Nanobody substitutions against a LexA family protein

How does a binder cover a mostly helical surface where charged side chains lie beside nonpolar ones? It has to shield the oily patches from water without burying unpaired charges. That is the problem posed by this site on a LexA family protein from Clostridiaceae. All structures and binding effects here are predicted from modelled interfaces, not measured.

The target sequence: MITEKQKKVLKAIHYYINANGISPSMRNLCDLLGLKSKSTIYSHLSNLQRDGFITKIDTIPRSIKITDAGLKEIKR

The starting nanobody: QVQLVESGGGVVQPGRSLRLSCAASGFTSDNYVMGWYRQAPGKQRELVAYITSISGRTRYADSVKGRFTISRDNSKNTMYLQMNSLKPEDTAVYYCARFDIDAEAEIYWGQGTQVTVSS

Here is the predicted structure of the unmutated complex.
Amino acid sequence: MITEKQKKVLKAIHYYINANGISPSMRNLCDLLGLKSKSTIYSHLSNLQRDGFITKIDTIPRSIKITDAGLKEIKR
Amino acid sequence: QVQLVESGGGVVQPGRSLRLSCAASGFTSDNYVMGWYRQAPGKQRELVAYITSISGRTRYADSVKGRFTISRDNSKNTMYLQMNSLKPEDTAVYYCARFDIDAEAEIYWGQGTQVTVSS
């Protein structure tokens, strides 16, 4: 089961992509989620990727994509 | 019933200033992001600036950095965009947007206000 914090991270990613047409940076996500540390957002992203809700390429900036499973979790 | 209403658009000469306002009503969340987006004819909508409610952090598109300032007045539930040193490429419809982080994941959009910068 996805946590409330993970769902908020998915929502922030979804909002950013829909509003901006590109994937968010870590700084964008920290701003949207009120987080002080990028390490916290990296942990959330790793868990979301492990669980199949996003994909990302760690060496490529702004490479986060939401999977179909991730989109379904946002709608719940 | 939630609502975002933009105002302050108009026709101005290059180098002049405008101040856009976005009045929000009916929202109950204290944890949100509000922003200004713009769309020129034949182009995709782009972010201009946003401001967060809790930390007050701001971000700007590179094309407007140093010229535009986003701010908000919580007592009036209103967000502003001060646009200085306007250029013809700033010509667009400007939209207010709001995303309530703790609510259902919906983006709320205003109707837009036209800004035209021409000589």

Numbering runs sequentially along each chain, not by an antibody scheme. Each round alters the parent sequence, the best nanobody so far. Among the binder's loops, positions 31 and 33 lie in CDR1, 50 to 59 in CDR2, and 99 to 107 in CDR3.

Is changing isoleucine 101 to leucine, alanine 105 to glycine and isoleucine 107 to valine harmful or helpful to the complex? Harmful, by prediction. The original residues rest against the target's Leu32, Lys11, Tyr15 and Ala19. The variant has no reliable placement, but glycine and valine both remove carbon, which may loosen that packing.

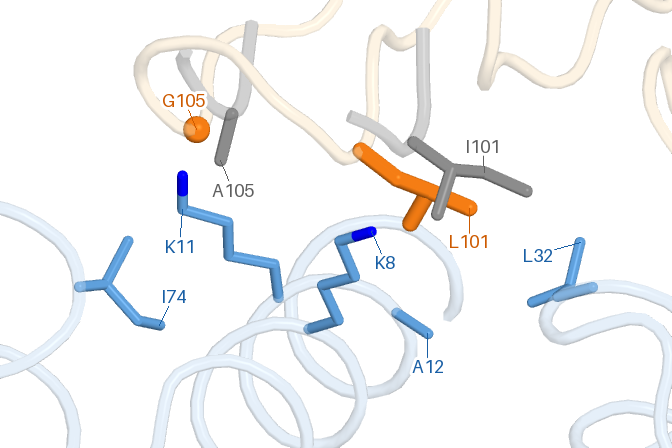
Isoleucine 101 to leucine and alanine 105 to glycine, with old side chains gray, new ones orange, and target residues including Lys11 and Leu32 blue. In every panel, a dashed line is a polar contact in that particular model; the text goes by what most predictions agree on, which may be fewer bonds.

If we change asparagine 31 to aspartate, phenylalanine 99 to tyrosine and alanine 105 to glycine, do we lose affinity? Yes, predicted affinity falls. The binder's Asn31 has no steady partner, while its Phe99 lies on target Lys11, Ala12 and Tyr15. The new contacts are uncertain, though glycine may leave CDR3 too flexible.

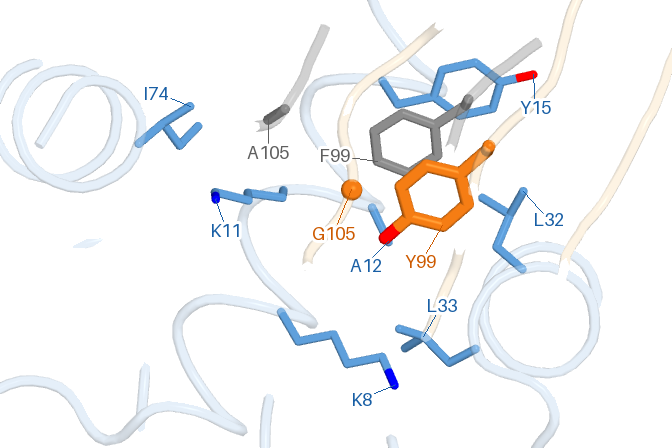
Phenylalanine 99 to tyrosine and alanine 105 to glycine, with target Lys11 and Tyr15.

Is the effect of arginine 59 to phenylalanine, isoleucine 101 to valine and glutamate 104 to aspartate positive, negative or null? Negative for computed affinity. The binder's Arg59 sits near the like-charged target Arg27 but forms a salt bridge with target Asp31. Losing that bridge may outweigh any relief from repulsion.

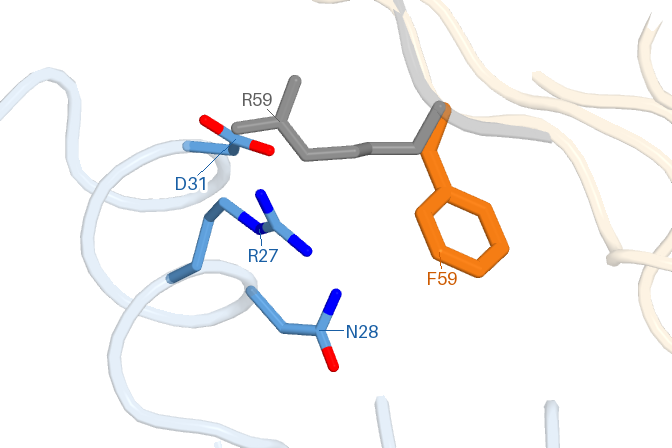
Arginine 59 to phenylalanine, overlaid on the parent's pose, with target Arg27 and Asp31.

Does changing valine 33 to tryptophan, arginine 57 to asparagine and glutamate 104 to threonine harm or help? It harms the modelled complex. Neutral asparagine cannot replace the arginine's salt bridge to target Asp31, and tryptophan may be too bulky where valine meets target Leu32.

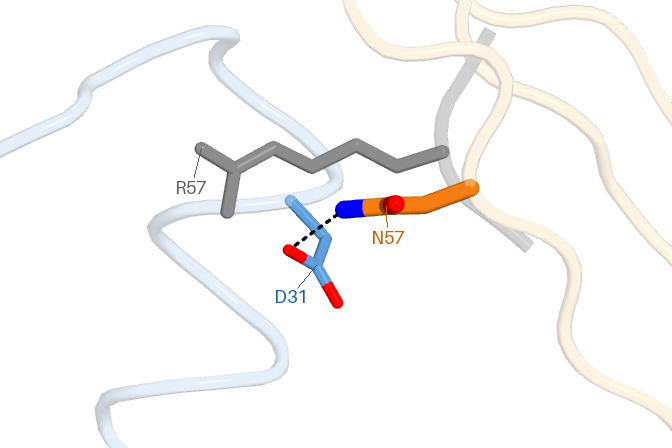
Arginine 57 to asparagine, with target Asp31.

Do we lose affinity with threonine 52 to histidine, phenylalanine 99 to valine and alanine 105 to aspartate? Yes, a loss is predicted. Valine probably covers less of the target helix than the ring does, and histidine may crowd target Asp31, which the threonine touches.

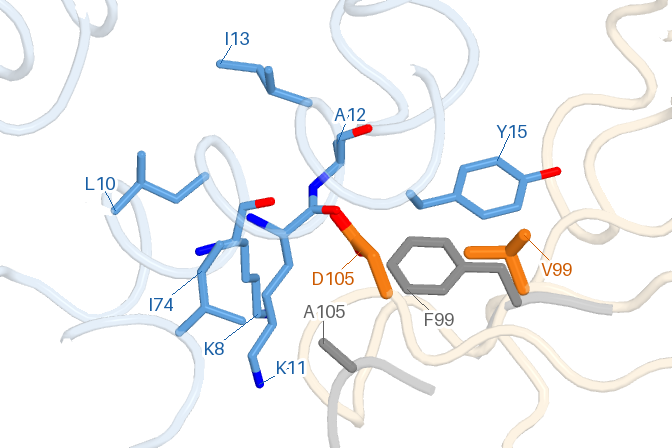
Phenylalanine 99 to valine and alanine 105 to aspartate, overlaid on the parent's pose, with target Lys11 and Tyr15.

Are aspartate 102 to isoleucine and isoleucine 107 to valine together positive, negative or null for affinity? Negative, in the model. The first removes the charge that pairs with target Lys8, and the second may thin the contact with target Tyr15 and Ala19. The starting nanobody remains the parent sequence.

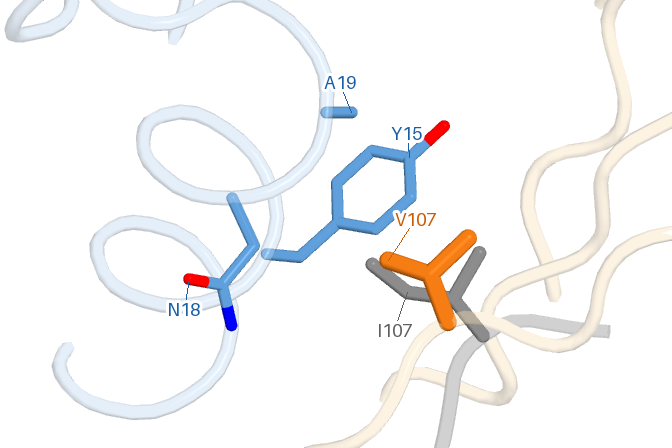
Isoleucine 107 to valine, with target Tyr15, Asn18 and Ala19.

Is isoleucine 101 to leucine with alanine 105 to proline harmful or helpful? Helpful, by a large predicted margin, and both enter the parent sequence. Position 101 moves from target Leu32 to target Ala12, and position 105 from target Lys11 to target Ile74. The binder's Val33, Thr52 and Arg57 gain contacts with the target's Tyr15, Leu32 and Gly34 respectively, while its Thr52 leaves target Asp31 and its Phe99 leaves target Ala12.

Proline may stiffen the loop while offering a nonpolar ring to a nonpolar partner. The same leucine appears in the losing first round, so its value cannot be separated from its companions.

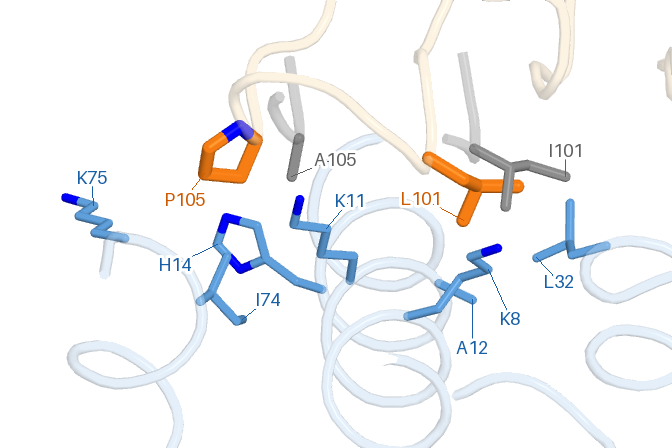
Isoleucine 101 to leucine and alanine 105 to proline, with target Ala12, Leu32 and Ile74.

If we change tyrosine 50 to threonine and isoleucine 107 to tryptophan, do we lose affinity? Yes, predicted affinity falls sharply. Threonine is probably too short to keep the tyrosine's hydrogen bonds to target Asn28 and Asp31. Tryptophan may overfill the isoleucine's place against target Tyr15, Asn18 and Ala19.

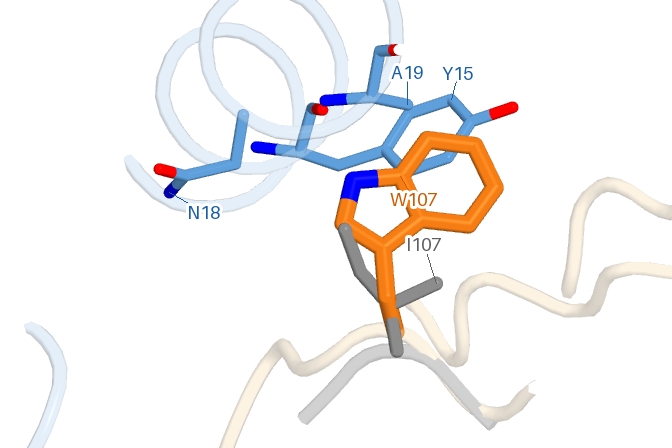
Isoleucine 107 to tryptophan, overlaid on the parent's pose, with target Tyr15, Asn18 and Ala19.

Is the effect of serine 55 to lysine, arginine 59 to asparagine and phenylalanine 99 to tyrosine positive, negative or null? Positive for predicted affinity, and all three join the parent sequence. Where serine only grazes the target, lysine hydrogen bonds to the backbone of target Gly34. Tyrosine keeps the ring's packing and adds hydrogen bonds to the target's His14 and Lys11 backbone. Asparagine gives up a salt bridge to target Asp31 but removes a positive charge beside target Arg27. Meanwhile, the binder's Tyr50 trades its hydrogen bonds for contact with target Leu32.

The new polar bonds may explain the gain, but no substitution is isolated, and the same tyrosine belongs to the losing second round.

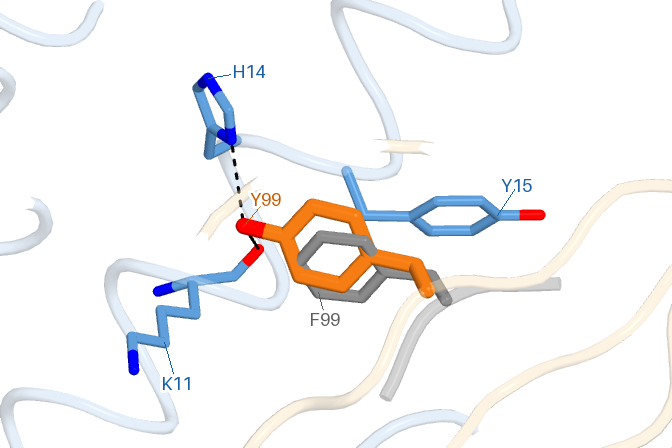
Phenylalanine 99 to tyrosine, with target Lys11, His14 and Tyr15.

Is changing tyrosine 50 to leucine, lysine 55 to phenylalanine and aspartate 102 to glutamate harmful or helpful? Very harmful, the model predicts. Leucine may cover target Tyr16 and Leu32 less well, and phenylalanine's side chain cannot hydrogen bond to target Gly34. Glutamate keeps the charge facing target Lys8, though perhaps at an awkward distance.

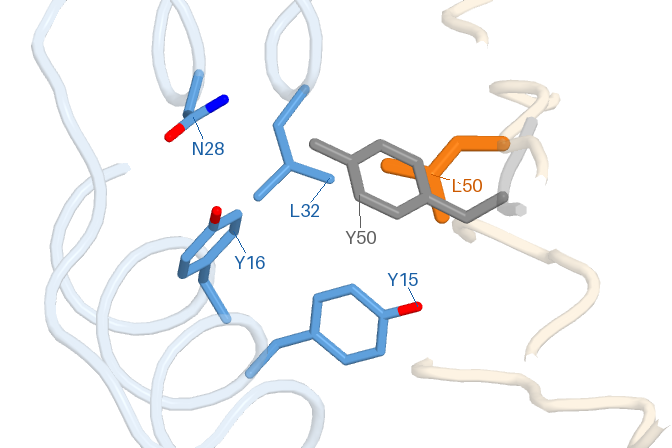
Tyrosine 50 to leucine, with target Tyr16 and Leu32.

Do valine 33 to isoleucine and leucine 101 to isoleucine cost affinity? Yes, the expected loss is large. The valine touches target Tyr15 and Leu32, and the leucine touches target Lys11 and Ala12. Both replacements stay nonpolar, which suggests that shape matters, but without a dependable pose the contacts leave the cause open.

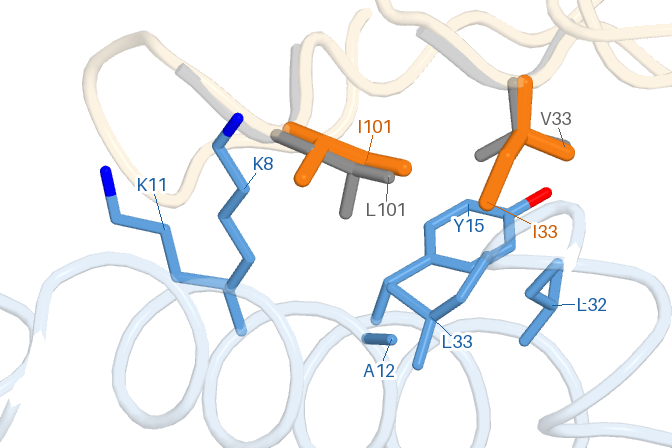
Valine 33 and leucine 101 each changed to isoleucine, with target Ala12, Tyr15 and Leu32.

Is arginine 57 to threonine with aspartate 102 to tryptophan positive, negative or null for affinity? Strongly negative, as computed. The parent's residues form salt bridges with target Asp31 and Lys8, and two uncharged replacements probably release both anchors at once.

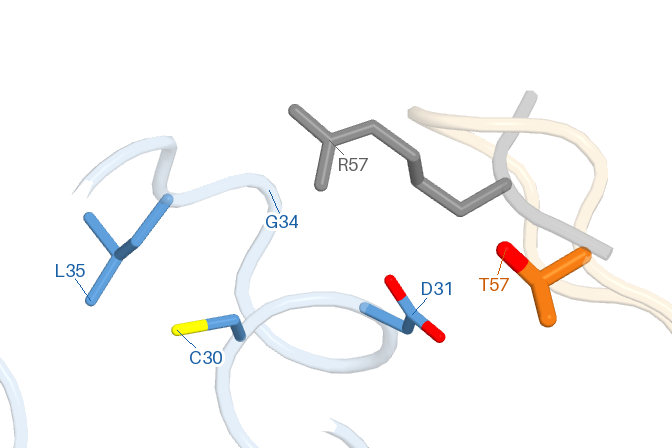
Arginine 57 to threonine, with target Asp31 and Gly34.

Do arginine 57 to tyrosine and asparagine 59 to glycine harm or help? They greatly harm the predicted complex. The asparagine only brushes target Tyr16 and Asn28, so the lost charge pair with target Asp31 seems the likelier cause, although glycine could also loosen CDR2.

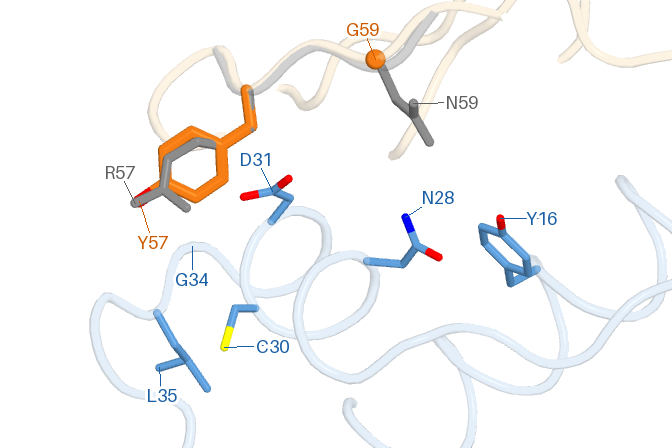
Arginine 57 to tyrosine and asparagine 59 to glycine, overlaid on the parent's pose, with target Tyr16, Asn28 and Asp31.

If we change tyrosine 99 to valine, proline 105 to glutamine and isoleucine 107 to histidine, do we lose affinity? Yes, modelled affinity drops steeply. Valine lacks the ring and hydroxyl that engage the target's Lys11, His14 and Tyr15. The other substitutions bring polar groups to packing positions, which may add to the cost.

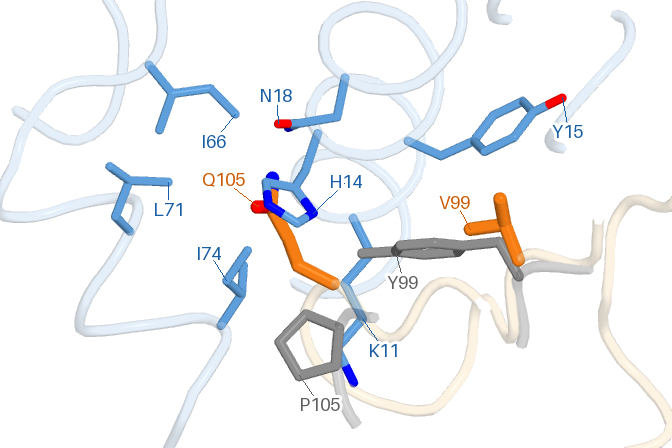
Tyrosine 99 to valine and proline 105 to glutamine, overlaid on the parent's pose, with target His14, Tyr15 and Ile74.

Is the effect of asparagine 31 to serine and proline 105 to leucine positive, negative or null? Strongly negative for predicted binding. The asparagine scarcely reaches target Lys8, whereas the proline rests on target Ile74 and Lys75. Leucine is also nonpolar, so proline's compact, rigid shape may be what counts.

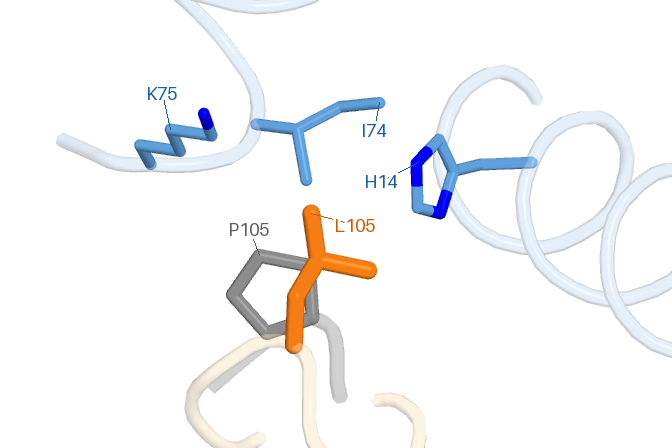
Proline 105 to leucine, with target His14, Ile74 and Lys75.

Is tyrosine 99 to proline with leucine 101 to glycine harmful or helpful? Severely harmful, by prediction. This strips away two side chains that cover the target helix around its Lys11, and both replacements could distort the CDR3 backbone.

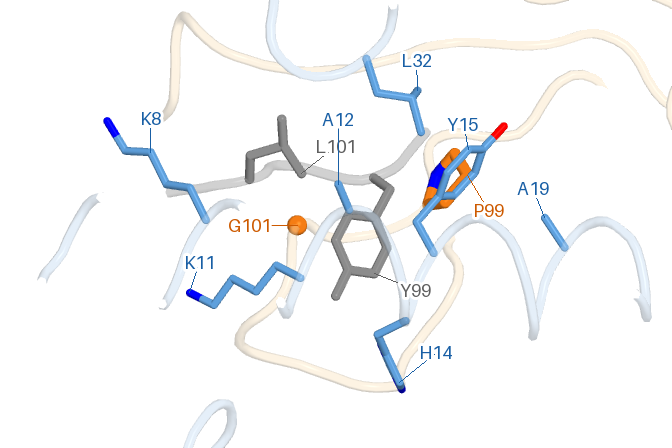
Tyrosine 99 to proline and leucine 101 to glycine, overlaid on the parent's pose, with target Lys11, Ala12 and Tyr15.

Do we lose affinity with threonine 52 to leucine, leucine 101 to serine and aspartate 102 to tyrosine? Yes, the computed loss is large. Serine offers little packing for target Ala12, tyrosine cannot form the salt bridge to target Lys8, and the new leucine may crowd target Leu32. Any of these could contribute.

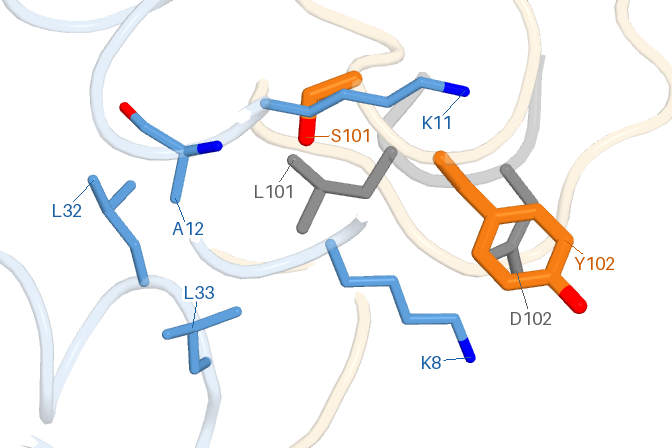
Leucine 101 to serine and aspartate 102 to tyrosine, with target Lys8, Lys11 and Ala12.

Which design ranks highest overall? The one that adds Lys55, Asn59, Tyr99, Leu101 and Pro105 to the starting nanobody. It is predicted to bind far better than the start, with moderate confidence in its interface.

Its sequence: QVQLVESGGGVVQPGRSLRLSCAASGFTSDNYVMGWYRQAPGKQRELVAYITSIKGRTNYADSVKGRFTISRDNSKNTMYLQMNSLKPEDTAVYYCARYDLDAEPEIYWGQGTQVTVSS

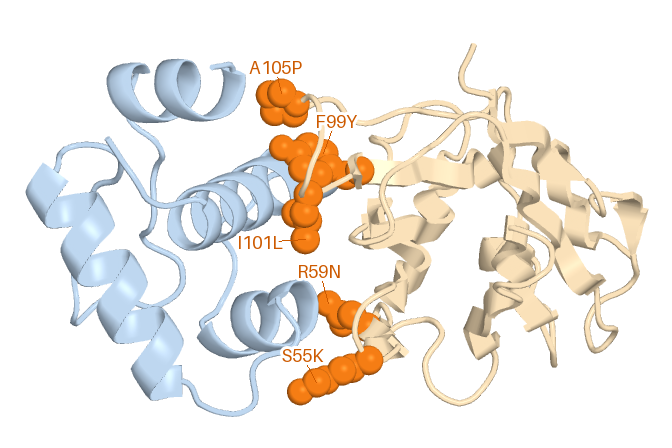
The final complex, with the target pale blue, the binder pale orange and side chains that differ from the start as orange spheres.

What does this target want from a binder? The answer is an inference, since substitutions come in groups and none of the losing variants can be placed reliably. In CDR3, the predictions favor a hydrogen-bonding aromatic at 99 against the target's Lys11, His14 and Tyr15, leucine at 101 over its Ala12, proline at 105 against its Ile74, and isoleucine at 107 beside its Ala19. They also favor covering target Leu32 with the binder's Val33, Tyr50 and Thr52.

Around that packing, they favor the binder's Arg57 and Asp102 paired with target Asp31 and Lys8, and a hydrogen-bond donor at 55 reaching target Gly34. They weigh against removing those two charge pairs, putting glycine in the loops, or changing the size and branching of the nonpolar side chains that fit this surface.